The target was a peptidyl-prolyl cis-trans isomerase from the Trypanosomatidae, a type of enzyme that interconverts cis and trans peptide bonds preceding proline.

Target sequence: MAEPAATTVMHATADATGGSPAEAATASAAAEYAPIHLFQLVIKHKDVENPISRGRNKGEIITRSRADALDMARYILADHRRRVPVAPDLGFSPWTPEEFVAAVDEYCEMSAKKKRGDLGVVEKGTFADEIDKAAFRLRRGEVSAPVETQLGVHLLYRCD

The starting design was a 63-residue minibinder: SLRELYSGGLFPPPDERKSTNPQSLKRQIFALRYLIDDDDVPEPDKPELRAELARVEALQAAQ

The site centered on the target's stretch from Ser111 to Ala128, with Arg54 nearby. Binder residues 10 to 12 formed a loop against target Thr126, Phe127 and Ala128, the binder's second helix lay along target Leu119 to Thr126, and binder Asp40 reached target Arg54. All structures and binding effects here were computed, and experiments would be needed to confirm them. Each step was compared with the best design so far, called the template.

The first step, Pro12 to Gln with Asp38 to Ser, was worth a look because it improved predicted binding. Pro12 had rested against target Phe127 and Ala128, whereas Gln12 formed a backbone hydrogen bond with target Thr126. Proline lacks a backbone NH, so replacing it may have allowed this pairing. Position 38 gave up a faint contact with target Ser111. Neither mutation was tested alone, and both entered the template.

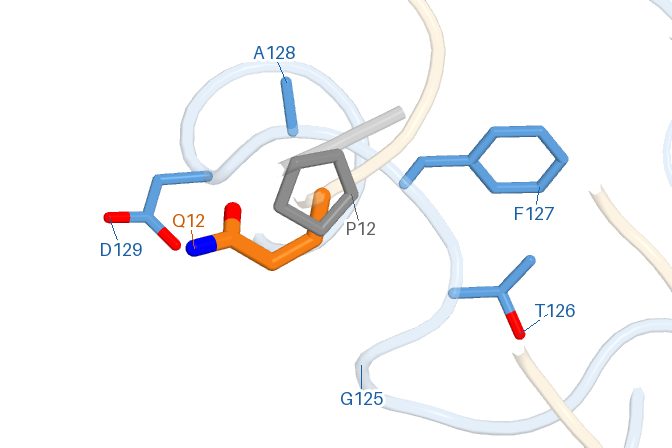
Pro12 to Gln near target Thr126, Phe127 and Ala128, with the old side chain gray, the new one orange and target residues blue. Only one of the repeated predictions is pictured each time, with dashes for its possible hydrogen bonds; the description keeps to bonds found in a majority of the models.

Incorporating Asp40 to Glu left predicted affinity about the same. In the loop after the second helix, Asp40 had hydrogen-bonded to the backbone of target Ser111. The longer Glu instead formed a salt bridge with target Lys44 and a hydrogen bond with Asn50, while still lying against Arg54 and Met110. The exchange appeared even, and Asp stayed.

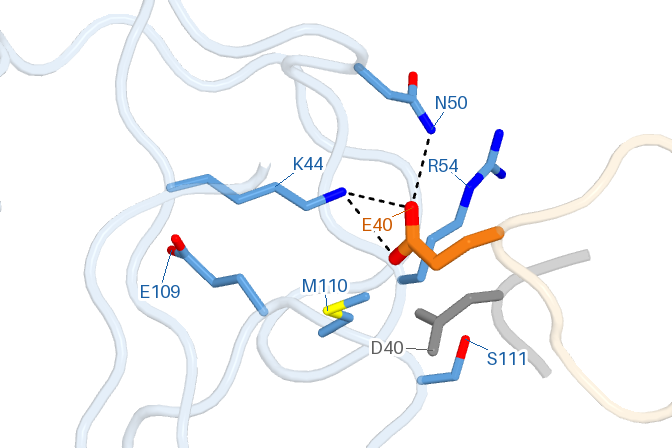
Asp40 to Glu near target Lys44, Asn50, Arg54 and Ser111.

The bottom line on Ser7 to Ala, Leu10 to Phe, Tyr34 to Leu and Asp40 to Ile was much poorer predicted binding. Ala7 and Phe10 gained contact with target Leu151, and Phe10 also reached Ile131 and His154. However, Leu34 lost the tyrosine's contact with target Lys115, and Ile40 retained only target Met110. Losing the acid may have outweighed the added hydrophobic packing, though no single mutation could be blamed.

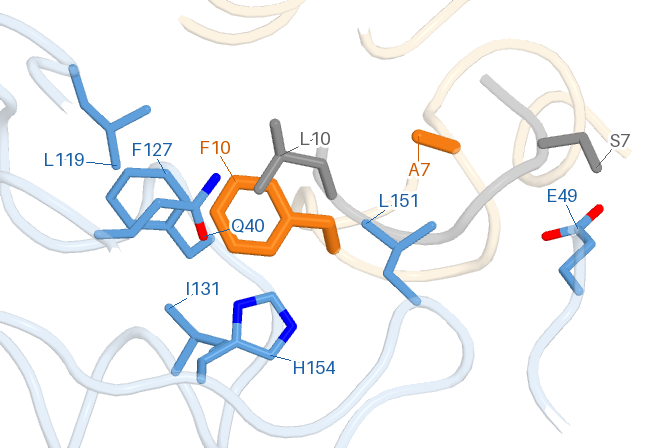
Leu10 to Phe and Ser7 to Ala near target Phe127, Ile131, Leu151 and His154.

Modeling suggested that, on changing Asp40 to Asn, the binder lost a great deal of affinity. Asn kept the same contacts with target Arg54, Met110 and Ser111, although binder Tyr34 lost touch with target Lys115. Since Asn is nearly Asp's shape but neutral, the likely cause was lost attraction to the target's nearby positive charges. Asp40 was retained.

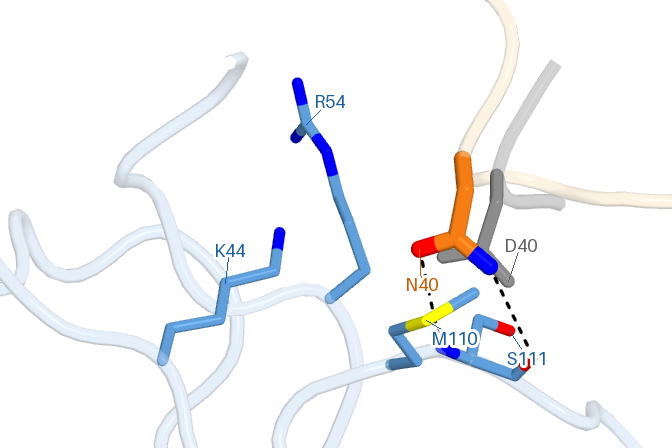
Asp40 to Asn near target Lys44, Arg54, Met110 and Ser111.

Set against the template, the variant with Gly8 to Leu, Gln12 to Lys, Arg27 to Lys and Phe30 to Tyr was predicted to bind about equally well. Lys12 kept the backbone bond to target Thr126 and added a salt bridge with Asp129. Lys27 and Tyr30 hydrogen-bonded to the backbone at target Lys124 and Leu119, respectively, while Leu8 only grazed the surface. Packing against target Gly125, Val122 and Phe127 diminished, perhaps cancelling the gains. None was adopted.

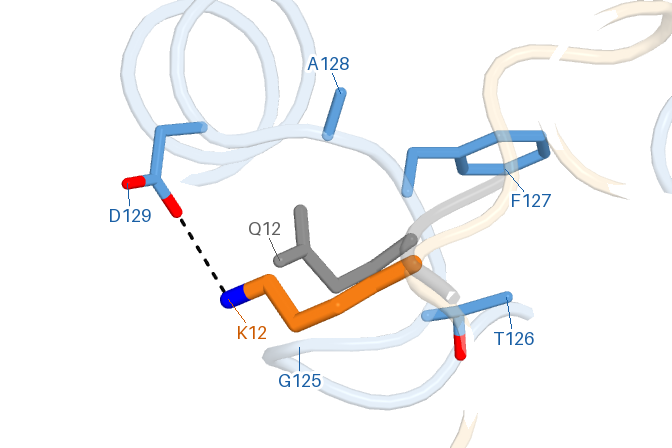
Gln12 to Lys near target Thr126 and Asp129.

The binder bearing Phe11 to Pro fell far below the template in predicted binding. Phe11 had packed against target Thr126 and Phe127. Proline touched Phe127 and Ile131 instead, the binder shifted, and its residues 10 and 12 both lost their backbone bonds to the target. The rigid ring probably disrupted the loop's alignment, so Phe11 stayed.

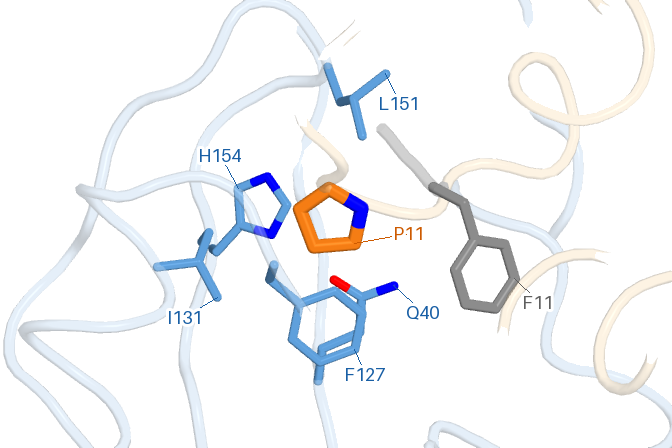
Phe11 to Pro near target Phe127 and Ile131, with the old binder laid onto the new pose.

Combining Gly8 to Glu, Leu10 to Pro, Gln12 to Phe and Asp40 to Glu was worth a look because it impaired predicted binding. The binder shifted, with Glu8 engaging target Lys44, Asn50 and Arg54, and Glu40 moving to target Ala112. Pro10 and Phe12 lacked their predecessors' backbone bonds to target Ala128 and Thr126. The new salt bridges apparently could not compensate, and the set was dropped.

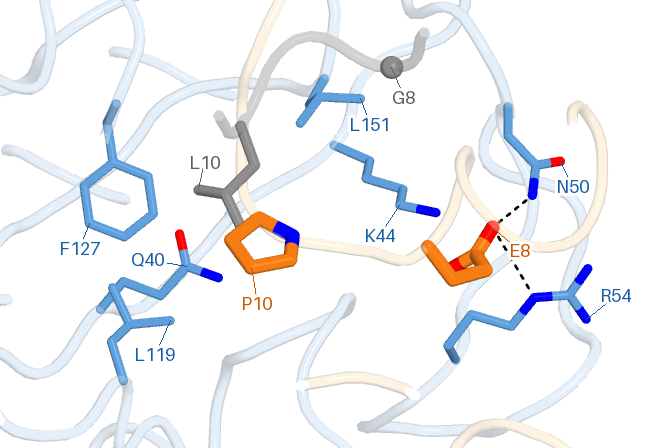
Leu10 to Pro and Gly8 to Glu near target Lys44, Asn50, Arg54 and Phe127.

Incorporating Leu10 to Ile with Phe30 to Arg sharply reduced predicted affinity. Leu10 had lain against target Phe127, and Phe30 against target Val122 and Thr126. Branching close to the loop's backbone, or a charge on that largely nonpolar patch, might have been unwelcome. The variant could not be placed reliably, however, so contacts offered no explanation.

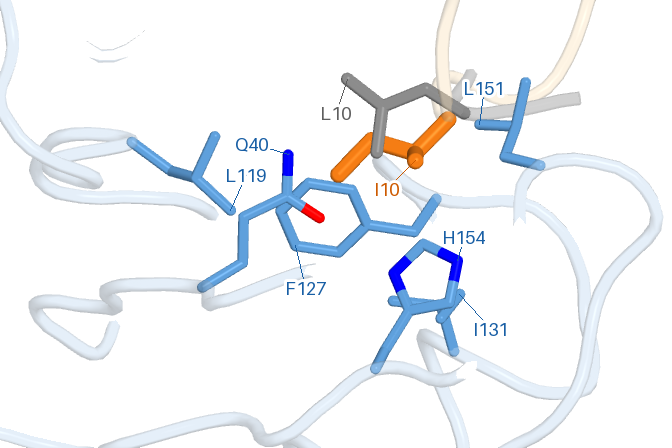
Leu10 to Ile near target Phe127, Ile131 and Leu151.

For Leu10 to Trp, the bottom line was much poorer predicted binding. Trp kept the backbone bond to target Ala128 and the contact with Phe127, and also reached target Gln40 and Leu151. Elsewhere, binder Asp40 lost its packing against target Ser111. The bulky ring may have been hard to accommodate, though the contacts did not clearly explain so large a loss. Leu10 remained.

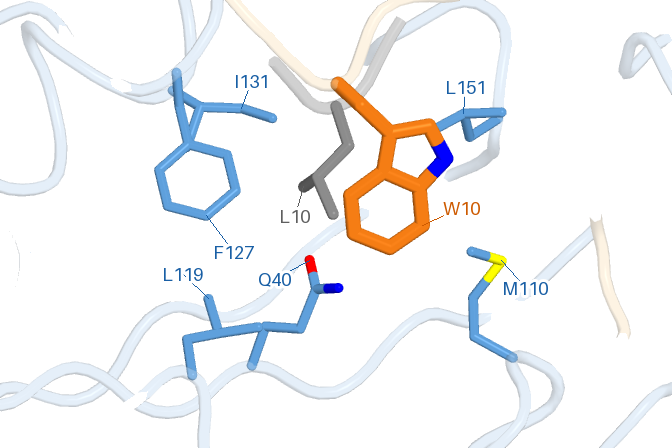
Leu10 to Trp near target Gln40, Phe127 and Leu151.

Modeling suggested that changing the binder's Asp40 to Gln cost affinity. A hydrogen bond to target Arg54, involving backbone, replaced the contacts with Met110 and Ser111, while binder Asp39 picked up a bond to Ser111. As with Asn, a neutral amide seemed a poor substitute for an acid, and it was not kept.

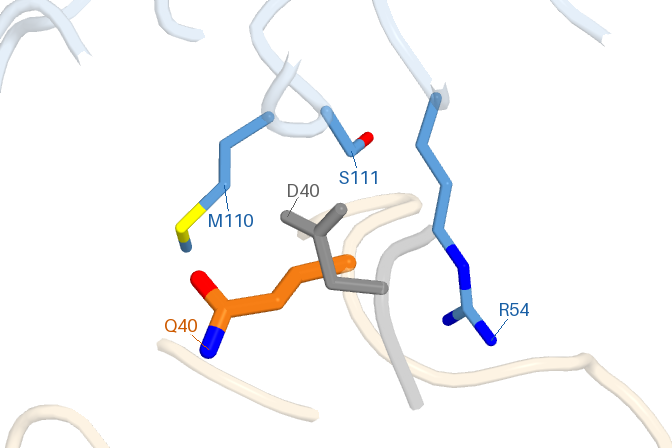
Binder Asp40 to Gln near target Arg54, Met110 and Ser111.

Set against the template, the Ser7 to Gly variant was predicted to bind more tightly. This position in the first helix had only brushed target Glu49, and now only brushed Leu151. The gains lay elsewhere: binder Arg3 formed a salt bridge with target Glu49, and binder Asp37 engaged target Lys114, although binder Asp40 lost its packing against target Arg54. Glycine's small size or flexibility may have let the binder settle differently. Gly7 joined the template.

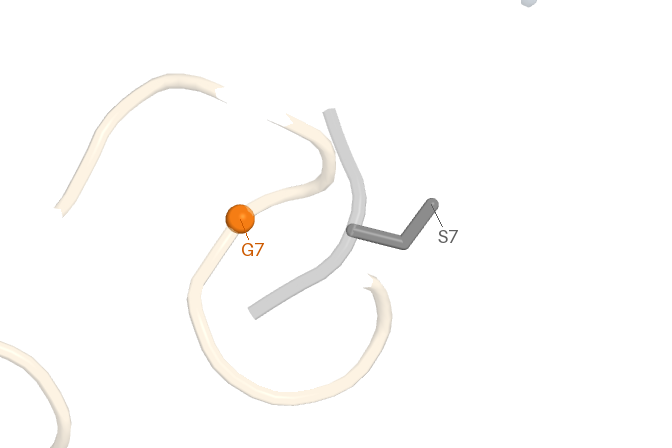
Ser7 to Gly, with the old binder laid onto the new pose and no target residue close enough to draw.

The binder bearing Ser24 to Val performed like the template in the predictions. Neither side chain at this second-helix position made lasting contact with the target, which probably explained the indifference. Ser24 stayed.

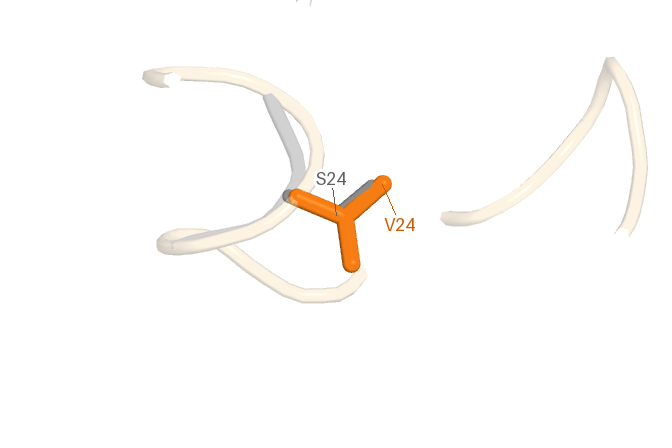
Ser24 to Val, with no target residue close enough to draw.

Leu10 to Asn with Asp39 to His was worth a look because it greatly impaired predicted binding. Leu10 had packed against target Phe127 and Leu151, and Asp39 had hydrogen-bonded with target Ser111. The pair put a polar amide beside hydrophobic residues and removed an acid near a basic patch. Either might have hurt, but with no trustworthy binding arrangement the cause remained unclear.

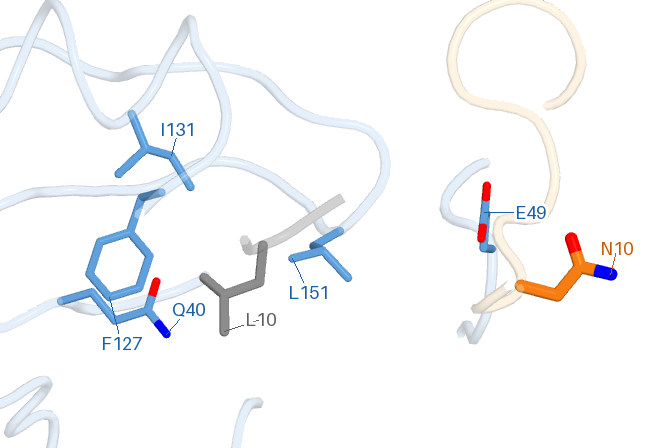
Leu10 to Asn near target Phe127 and Leu151, with the variant laid onto the earlier design's pose.

Incorporating Leu10 to Gly, Asn21 to Asp, Phe30 to His and Asp40 to Glu boosted predicted affinity. Gly10 gave up leucine's packing but kept the backbone bond to target Ala128. His30 stayed against target Val122, traded Thr126 for Gly120, and hydrogen-bonded to the backbone of Leu119. Glu40 again reached target Lys44 and Asn50, while position 21 remained free of steady contacts. Binder Gly7 and Asp37 gained bonds to target Gln150 and Lys113, respectively, as the Arg3 salt bridge disappeared. A closer backbone fit may have helped, but the credit belonged to the group, and all four entered the template.

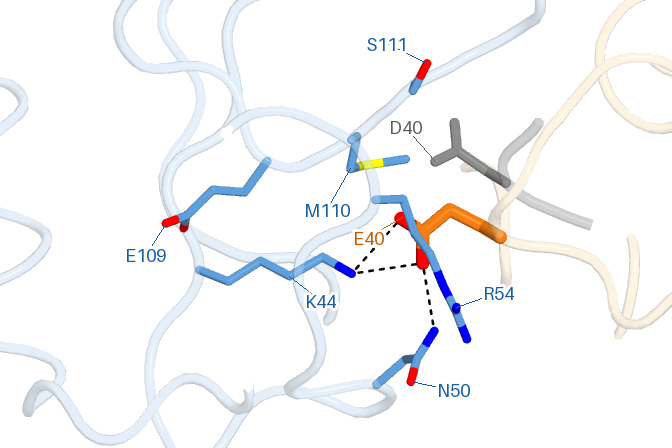
Asp40 to Glu near target Lys44, Asn50, Arg54 and Met110.

The bottom line on the binder's Glu40 to Gln was far poorer predicted binding. The variant had no dependable placement, so its contacts were unknown. Gln matches Glu in length but cannot form the salt bridge with target Lys44, again pointing to charge. Glu40 stayed.

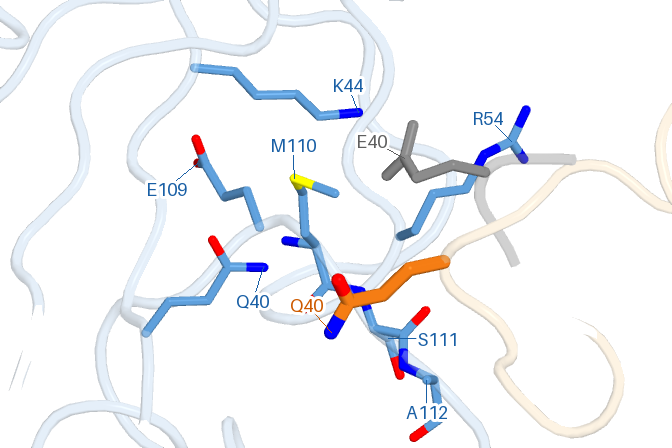
Binder Glu40 to Gln near target Lys44, Arg54 and Met110, with the variant laid onto the earlier design's pose.

Modeling suggested that, on changing Glu40 to Asp, the binder retained its affinity. The shorter acid lost target Lys44 and Asn50 but recovered the bond to the backbone of Ser111, and still lay against Arg54 and Met110. Charge seemed to matter more than reach, and the template kept Glu40.

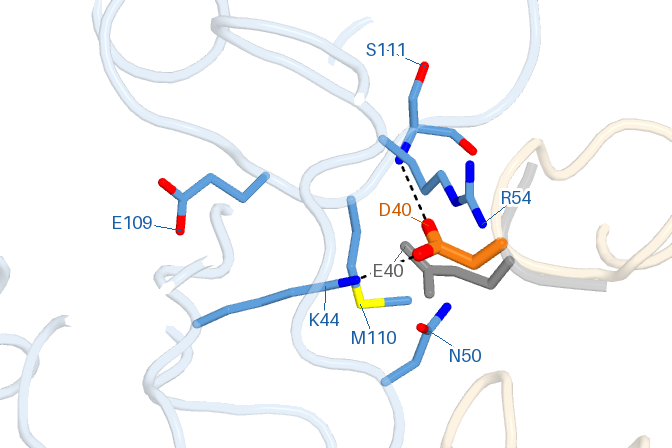
Glu40 to Asp near target Lys44, Asn50, Arg54 and Ser111.

The best design overall carried Gly7, Gly10, Gln12, Asp21, His30, Ser38 and Glu40. It was predicted to bind far better than the starting design, with a confidently modeled interface.

Its sequence was: SLRELYGGGGFQPPDERKSTDPQSLKRQIHALRYLIDSDEVPEPDKPELRAELARVEALQAAQ

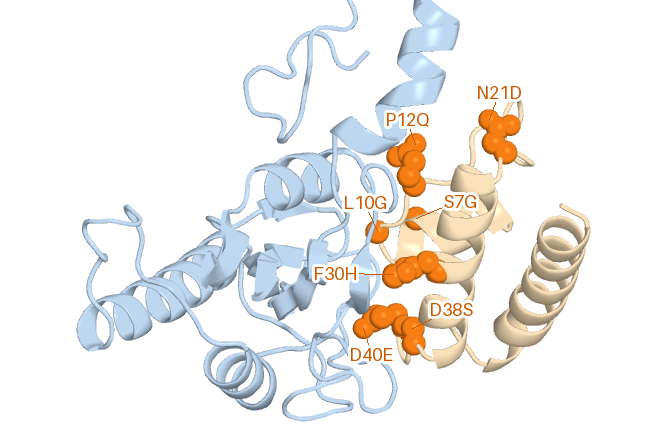
The whole final complex, with the target pale blue, the binder pale orange and side chains that differ from the start as orange spheres.

Taken together, the predictions most clearly favored an acid, Asp or Glu, at binder position 40, facing the target's Lys44 and Arg54 region. Neutral amides there fared poorly. In the best design, neighboring Asp39 added a salt bridge with target Lys58 and hydrogen bonds with Ser111.

The predictions also favored a binder loop whose backbone paired with target Ala128 and Thr126, with Phe11 against target Phe127. Glycine suited position 7, and was tolerated at 10 as part of a group. Proline at 11 and tryptophan at 10 were choices to avoid, and variants with Phe, Pro, Ile or Asn at 10 also lost ground, though always alongside other mutations.

Along the second helix, the favored design placed Lys26 against target Glu123, a ring at position 30 against target Val122, and Tyr34 against target Leu119, although none was tested in isolation. Overall, the modeled target favored backbone pairing and well-placed negative charge over added hydrophobic bulk.